The binder covers a surface of helices, strands and loops on a polymerase nucleotidyl transferase domain-containing protein, where hydrophobic patches lie among charged side chains.

Target sequence: MNKKNKPGHKQIIQRIVEKIKNNYNPEKIILFGSYAWGNPTKDSDIDLFIVKDTDEKPGDRQISVREILDEENALFALEPLIYTPEETEKRLKLGDGFIKKIFDKGVVVYG

Starting binder, a 63-residue minibinder: SEEELEAMIEEAEKNGDTDEAARKLFEKFDEFFAEGPDDYHAYLRLLDKFYRRLIKAKKAASQ

This is the structural model for those sequences.
């Protein structure tokens, strides 16, 4: 941007969510971490929990999402967590407190 | 280890084999994901750090 005001984290998160929605077509995206329940700084990761019904291996999911976001990832650290519905249900049944917190306190940004 | 990943990334930055380094980085994530969330969260932060360096190196090489 060549304007006097540079894009902030909220504008970048909005752009990231739209790009993932349109190009990866997930079931759900939940914002978590400092942007959802903390005090984000310029160095804070952008933390997204993504539910995608896919047969991709986990590393291939990372490739798919990160390639969509190369421009944004060059500027901001990203932590996309990409689970299938079945994997999500499995972790919740096992009592995974981290996944439970995402669903309890995260901000659903799509789905 | 982080030291081994650093060496791999530095070599890719020098010789331009950034696509191969990225492939290895994501393949290693498959291993950590299978072991559970405690193991892969630390790796995911390293993965992001190193992947971002590979993106920058690839862009510089295309100038």
């Amino acid at each position: 941007m060549n304007k006097k005001n540079k894009p902030g984290h909220k504008q970048i998160i909005q752009r990231i969510v739209e790009k993932i929605k349109n190009n990866y077509n997930p079931e759900k995206i939940i914002l978590f971490g400092s942007y959802a329940w903390g005090n984000p700084t310029k160095d804070s990761d952008i933390d997204l929990f993504i539910v995608k019904d896919t047969d991709e291996k986990p590393g291939d999911r990372q490739i798919s999402v990160r390639e969509i976001l190369d421009e944004e990832n060059a500027l901001f650290a990203l932590e996309p967590l990409i689970y299938t519905p079945e994997e999500t249900e499995k972790r919740l049944k096992l009592g995974d407190g981290f996944i439970k917190k995402i669903f309890d306190k995260g901000v659903v940004v799509y789905g | 280890s982080e030291e081994e990943l650093e060496a791999m990334i530095e070599e890719a930055e020098k010789n331009g084999d950034t696509d191969e380094a990225a492939r290895k980085l994501f393949e290693k994530f498959d291993e950590f994901f299978a072991e559970g969330p405690d193991d892969y969260h630390a790796y995911l932060r390293l993965l992001d750090k190193f992947y971002r360096r590979l993106i920058k190196a690839k862009k510089a090489a295309s100038q």

The binder meets this surface with its second and third helices, and every mutation is in the binder. All structures and effects on binding are computed, and none has been tested by experiment.

## Variant 1

Is D30Q+F33V+Y40R a gain or a loss for binding, in your view?

Prediction: Seemingly a large loss. In the starting binder, Asp30 hydrogen-bonds to the backbone of target Gly59, Phe33 lies against target Pro58, Tyr83 and Glu87, and Tyr40 hydrogen-bonds to that same Tyr83. The variant has no reliable placement, perhaps because two neighboring rings disappear together.

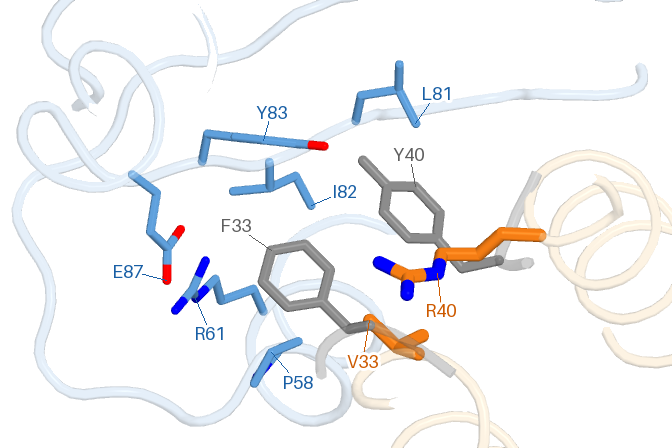
Y40R and F33V overlaid on the earlier pose near target Pro58, Tyr83 and Glu87, with old side chains gray, new ones orange and target residues blue. Dashes in these pictures mark polar contacts in a single prediction; the text goes by what most predictions agree on, which may be fewer bonds.

## Variant 2

If the starting design acquires F26R+D30L+P37E, which way would predicted binding move?

Prediction: Sharply downward, most likely. Binder Phe26 covers target Gly59, Gln62, Ile63 and Arg66, and binder Pro37 touches target Arg91. Both nonpolar residues become charged, while leucine cannot make Asp30's side-chain hydrogen bond. Any of these could explain why the model finds no dependable fit.

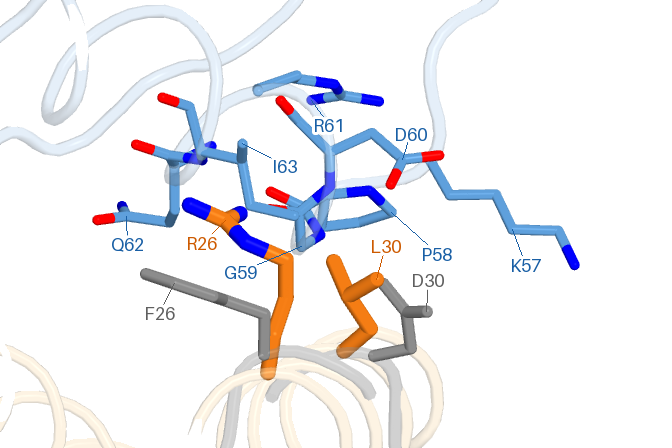
F26R and D30L overlaid on the earlier pose near target Lys57, Gly59, Gln62 and Ile63.

## Variant 3

What would you expect from L47Y+R52F+I55H?

Prediction: Expect much weaker binding. On the binder's third helix, Leu47 touches target Arg66, Arg52 hydrogen-bonds to the backbone of target Asn73, and Ile55 rests on target Asp70 and Asn73. Three new rings may fit poorly here, but the pose is too uncertain to tell.

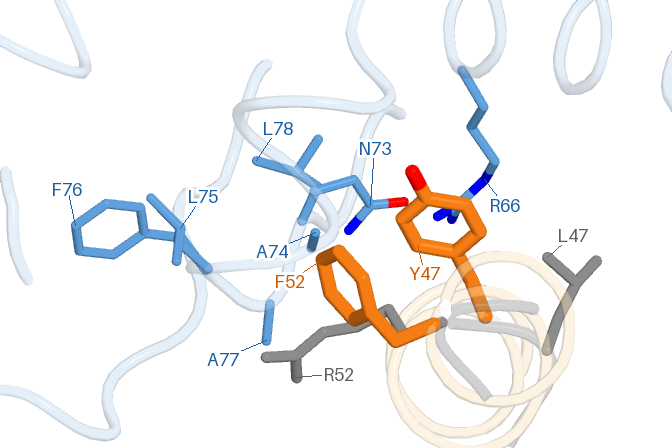
R52F and L47Y overlaid on the earlier pose near target Arg66, Asn73 and Ala77.

## Variant 4

Would you call F29Y+A42G a gain or a loss?

Prediction: Seemingly a wash. Tyrosine keeps binder Phe29's contacts with target Pro58 and Gln62, so the added hydroxyl appears tolerated. Binder position 42 has no lasting target contact either way. The starting design stays.

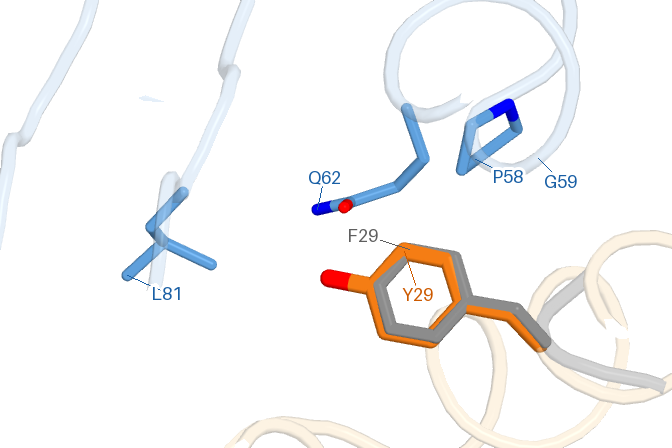
F29Y beside target Pro58, Gly59 and Gln62.

## Variant 5

With L44V+R45W, where would predicted binding go?

Prediction: Downward, most likely. Valine retains binder Leu44's contacts with target Glu79 and Leu81 and adds Pro80. Tryptophan lies against target Glu79 but gives up the positive charge that binder Arg45 held near this acid. Farther along, binder Ile55 loses target Asp70, suggesting a shifted helix.

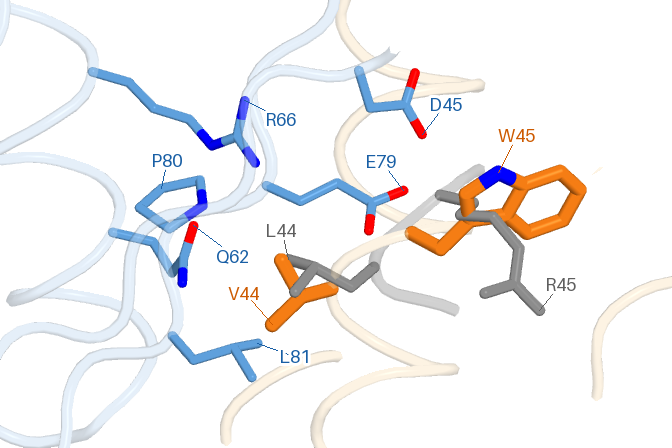
L44V and R45W near target Asp45, Glu79, Pro80 and Leu81.

## Variant 6

What do you expect when Y40V+H41Y+A57V meets the target?

Prediction: Expect much stronger binding. Binder His41 touched only target Phe98; tyrosine also reaches Phe32, Glu79 and Leu81 and hydrogen-bonds to target Asp47. A ring with a polar tip plausibly suits this partly greasy, partly acidic site.

Binder Val40 trades the old hydrogen bond to target Tyr83 for contact with Leu81, and binder Val57 makes no regular contact. The backbones of binder Ala34 and Glu35 gain hydrogen bonds to target Arg91. No mutation can take sole credit, and all three carry forward in the best design so far.

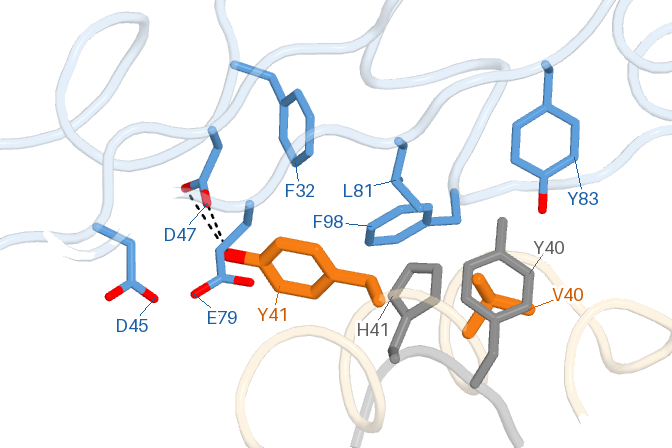
H41Y and Y40V among target Phe32, Asp47, Leu81, Tyr83 and Phe98.

## Variant 7

Does A22V+D38E strike you as a gain or a loss?

Prediction: Seemingly a gain. Binder Ala22 only grazed target Ile63, and the larger valine settles against it, probably burying more hydrophobic surface. Binder Glu38 touches target Phe98 as aspartate did, while binder Arg52 gains a hydrogen bond to the backbone of target Ala74. Both mutations join the best design so far.

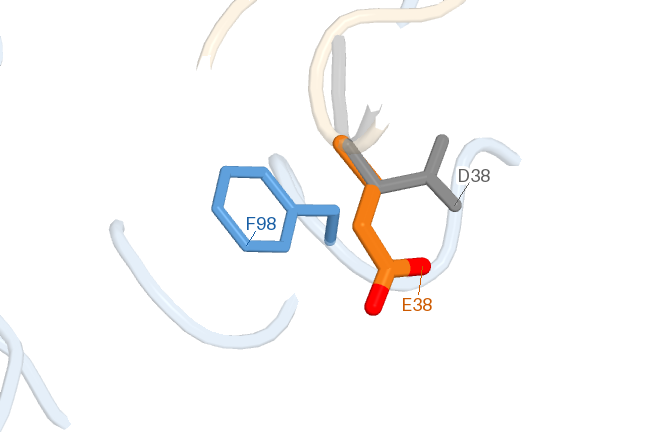
D38E beside target Phe98.

## Variant 8

If the best design so far acquires E20K+D48S+K59R, which way would predicted binding move?

Prediction: Probably nowhere. Binder Asp48 forms a salt bridge with target Arg66 and hydrogen-bonds to Asn73 and the Leu78 backbone, but sits near the target's like-charged Glu79. Serine hydrogen-bonds to both Arg66 and Glu79, so relief from repulsion may offset the lost bonds. Binder positions 20 and 59 make little or no contact. Nothing carries forward.

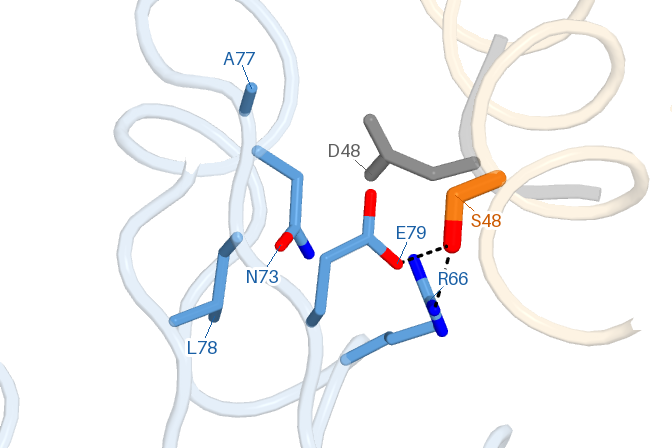
D48S near target Arg66, Asn73 and Glu79.

## Variant 9

What would you expect of E35K+R52E+I55V?

Prediction: Expect far weaker binding. Binder Glu52 loses arginine's hydrogen bonds to the backbone of target Asn73 and Ala74, whose carbonyls need a donor. The shorter Val55 also leaves the target. In the binder's loop, Lys35 loses the backbone bond to target Arg91, possibly through charge repulsion.

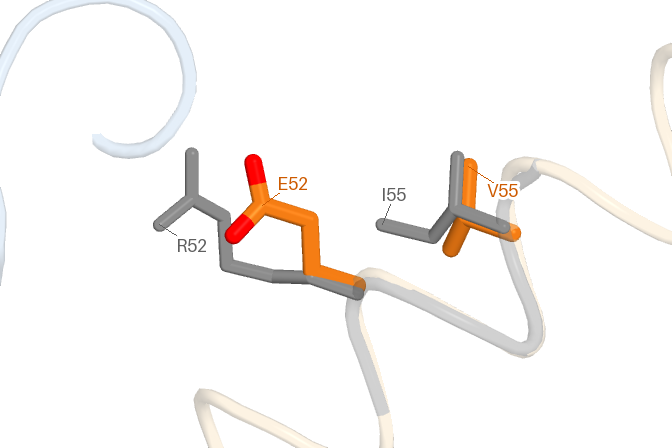
R52E and I55V, with the old binder overlaid on the new pose and no target residue near enough to draw.

## Variant 10

Is F33V+P37G+I55M a gain or a loss, as you see it?

Prediction: Seemingly a loss. Binder Val33 keeps only target Pro58. Glycine gives up binder Pro37's contacts with target Tyr83, Arg91, Asp96 and Ile99, and binder Met55 merely brushes target Asp70. The backbone bonds to Arg91 vanish too, suggesting that bulk at 33 and 37 helps seat the binder's loop.

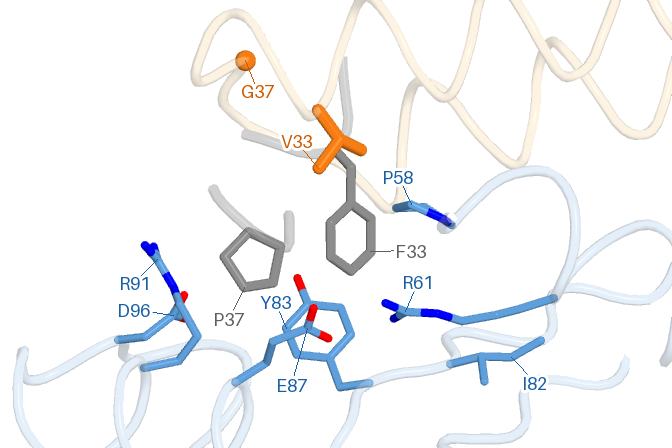
F33V and P37G near target Pro58, Tyr83, Glu87 and Arg91.

## Variant 11

Which direction would F29Y+D48S take predicted binding?

Prediction: It probably stays flat. Binder Tyr29 keeps target Pro58 and Gln62, though not Gly59, and binder Ser48 again bonds to target Arg66 and Glu79. Both mutations appear tolerable, but neither is kept.

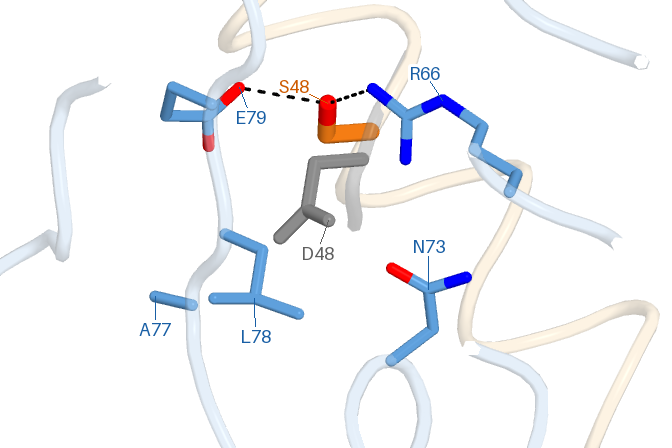
D48S beside target Arg66, Leu78 and Glu79.

## Variant 12

What should we expect from F26R+P37R+Y41K?

Prediction: Expect much weaker binding. Binder Arg26 forms a salt bridge with target Asp60, and binder Lys41 with target Asp45, Asp47 and Glu79. Yet position 26 loses target Gln62 and Arg66, position 41 loses target Phe32 and Phe98, and binder Arg37 finds no partner. The new charge pairs apparently cannot repay the lost packing.

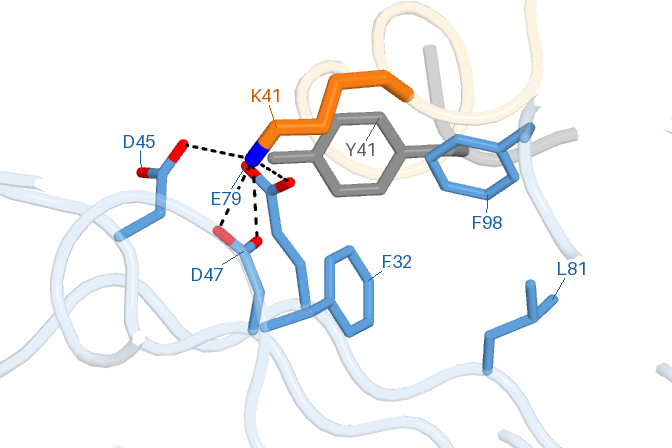
Y41K among target Phe32, Asp45, Asp47, Glu79 and Phe98.

## Variant 13

Would you judge E35R+D48S a gain or a loss?

Prediction: Seemingly a large loss. Binder Ser48 bonds to target Arg66 and Glu79, as in the neutral variants, so suspicion falls on binder Arg35. Like lysine before it, it loses the backbone bond to target Arg91, consistent with repulsion between positive charges. Binder Val22 also leaves target Ile63.

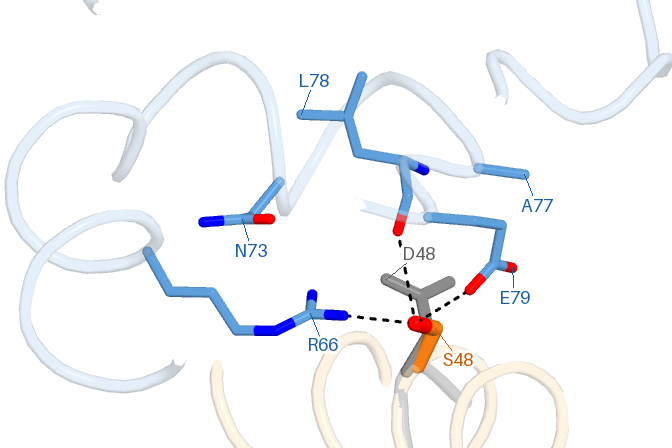
D48S with target Arg66, Leu78 and Glu79.

## Variant 14

Given R52E+I55L, where would predicted binding head?

Prediction: Downward, most likely. Binder Glu52 again loses the bonds to the target backbone. Leucine only skims target Asn73, where binder Ile55 covered Asp70, Asn73 and Ala74. Shape may matter as well as hydrophobicity, though the two mutations cannot be separated.

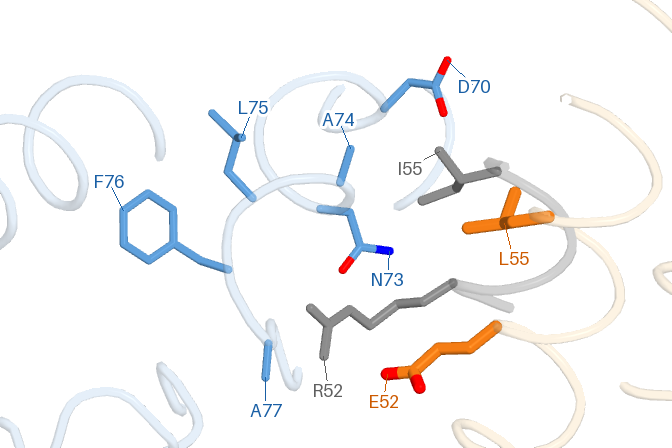
R52E and I55L near target Asp70, Asn73 and Ala74.

## Variant 15

What would you expect with E38H+V40S+D48S?

Prediction: Expect weaker binding. Binder His38 still touches target Phe98, and Ser48 makes its familiar bonds. Binder Ser40 has only glancing contact with target Leu81, a hydrophobic neighbor that probably suits valine better. Binder Leu44 loses Leu81 too, and the backbone bonds to target Arg91 disappear.

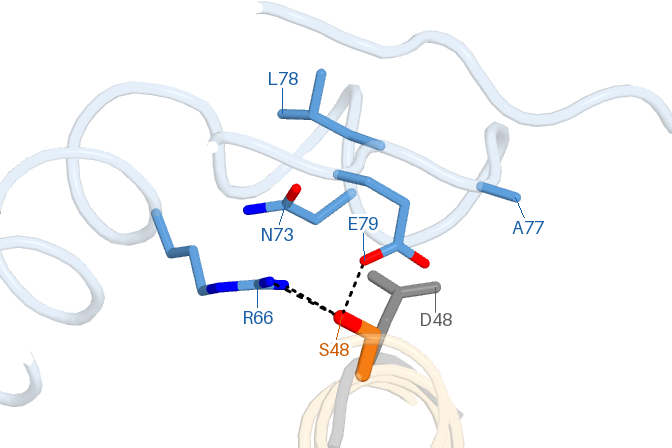
D48S near target Arg66, Ala77 and Glu79.

## Variant 16

Is Y41R+L44M a gain or a loss, would you say?

Prediction: Seemingly a loss. Binder Arg41 keeps target Phe98 and forms a salt bridge with Glu79, but gives up tyrosine's contacts with target Phe32 and Asp47. Binder Met44 shifts from target Gln62 toward Glu79 and Pro80. As with lysine, a charge at 41 seems a poor substitute for the ring.

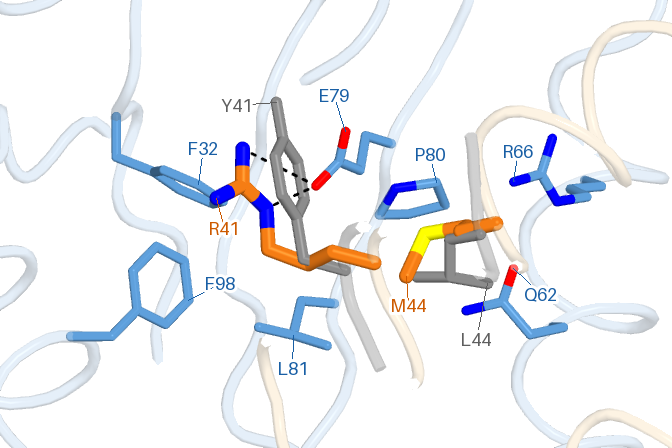
Y41R and L44M near target Phe32, Glu79, Leu81 and Phe98.

## Variant 17

If the binder takes on D30S+L44V, which way would predicted binding move?

Prediction: Downward, most likely. Binder Ser30 keeps the backbone bond to target Gly59 but loses target Lys57, a natural partner for aspartate. Binder Val44 trades target Gln62 and Leu81 for Glu79 and Pro80, and binder Val40 loses Leu81 as well, plausibly leaving it less buried.

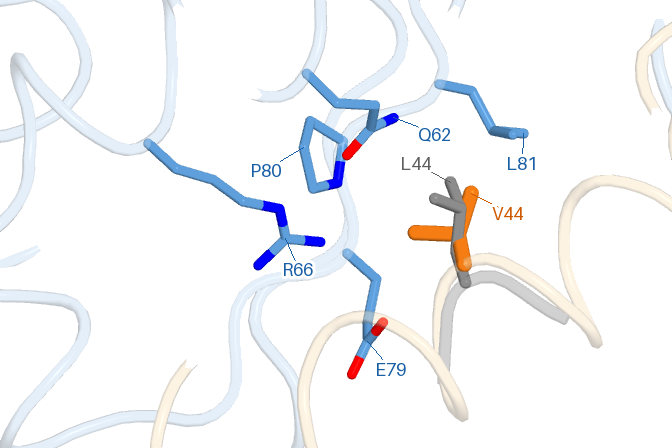
L44V near target Gln62, Glu79, Pro80 and Leu81.

## Variant 18

What outcome would you expect for F33E+K58R?

Prediction: Expect far weaker binding. Binder Arg58 preserves lysine's salt bridge with target Asp70, making position 33 the likelier cause. Glutamate there keeps target Pro58 but loses Tyr83 and Glu87, and Glu87 may repel it. The backbone bonds to target Arg91 also go.

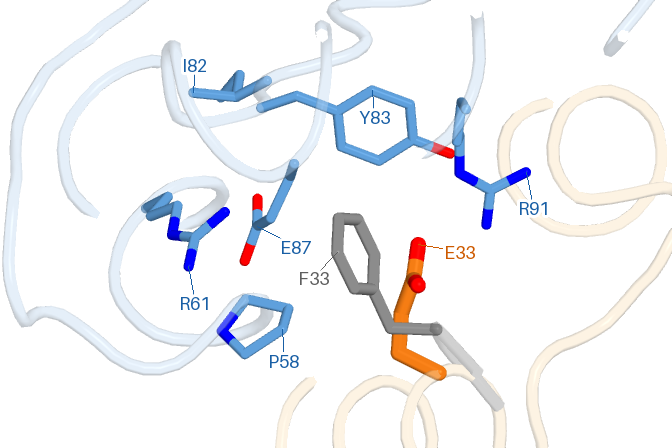
F33E near target Pro58, Tyr83, Glu87 and Arg91.

## Variant 19

Do you see F33L+A34M+R45Y as a gain or a loss?

Prediction: Seemingly a large loss. The variant removes binder Phe33's ring, enlarges Ala34 beside target Arg91, and removes the charge that pairs binder Arg45 with target Asp45. No trustworthy pose emerges, so contacts cannot show which matters most.

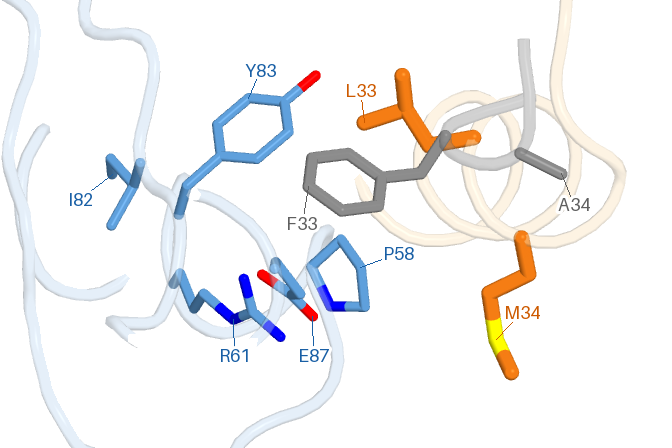
F33L and A34M overlaid on the earlier pose near target Pro58, Tyr83 and Glu87.

## What the target wants

The best design overall is variant 7, carrying A22V+D38E+Y40V+H41Y+A57V. It has a confidently modeled interface and is predicted to bind far better than the start.

Final sequence: SEEELEAMIEEAEKNGDTDEAVRKLFEKFDEFFAEGPEDVYAYLRLLDKFYRRLIKVKKAASQ

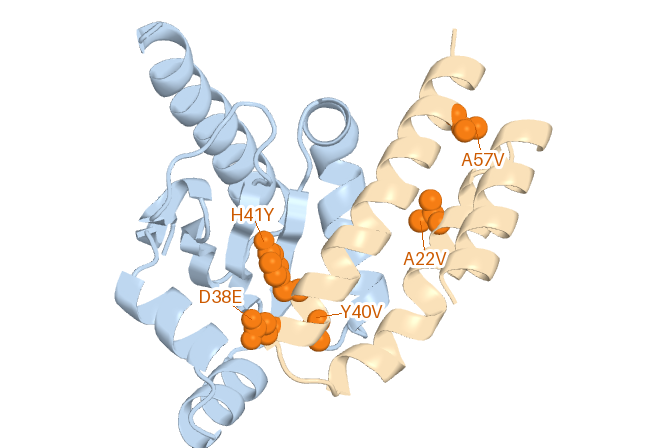
The final complex, with the target pale blue, the binder pale orange and side chains that differ from the start shown as orange spheres.

Because mutations came in groups, individual preferences are inferences. On the binder's second helix, the predictions favor valine at 22 against target Ile63, phenylalanines at 26 and 33 over the target's Pro58 to Arg66 stretch, and Asp30 beside target Lys57. Position 29 accepts phenylalanine or tyrosine. Around the binder's loop, they favor Ala34, Glu35 and Pro37 against target Arg91.

On the third helix, they favor Val40 and Leu44 over target Leu81, Tyr41 reaching target Phe32, Phe98 and Asp47, and Arg45 beside target Asp45. Binder position 48 accepts aspartate or serine, while Arg52 and Ile55 hold the target's Asn73 and Ala74.

The predictions discourage positive charge at binder position 35, an acid at 52, smaller side chains at 33, and trading the rings at 26 or 41 for charges, even when new salt bridges form.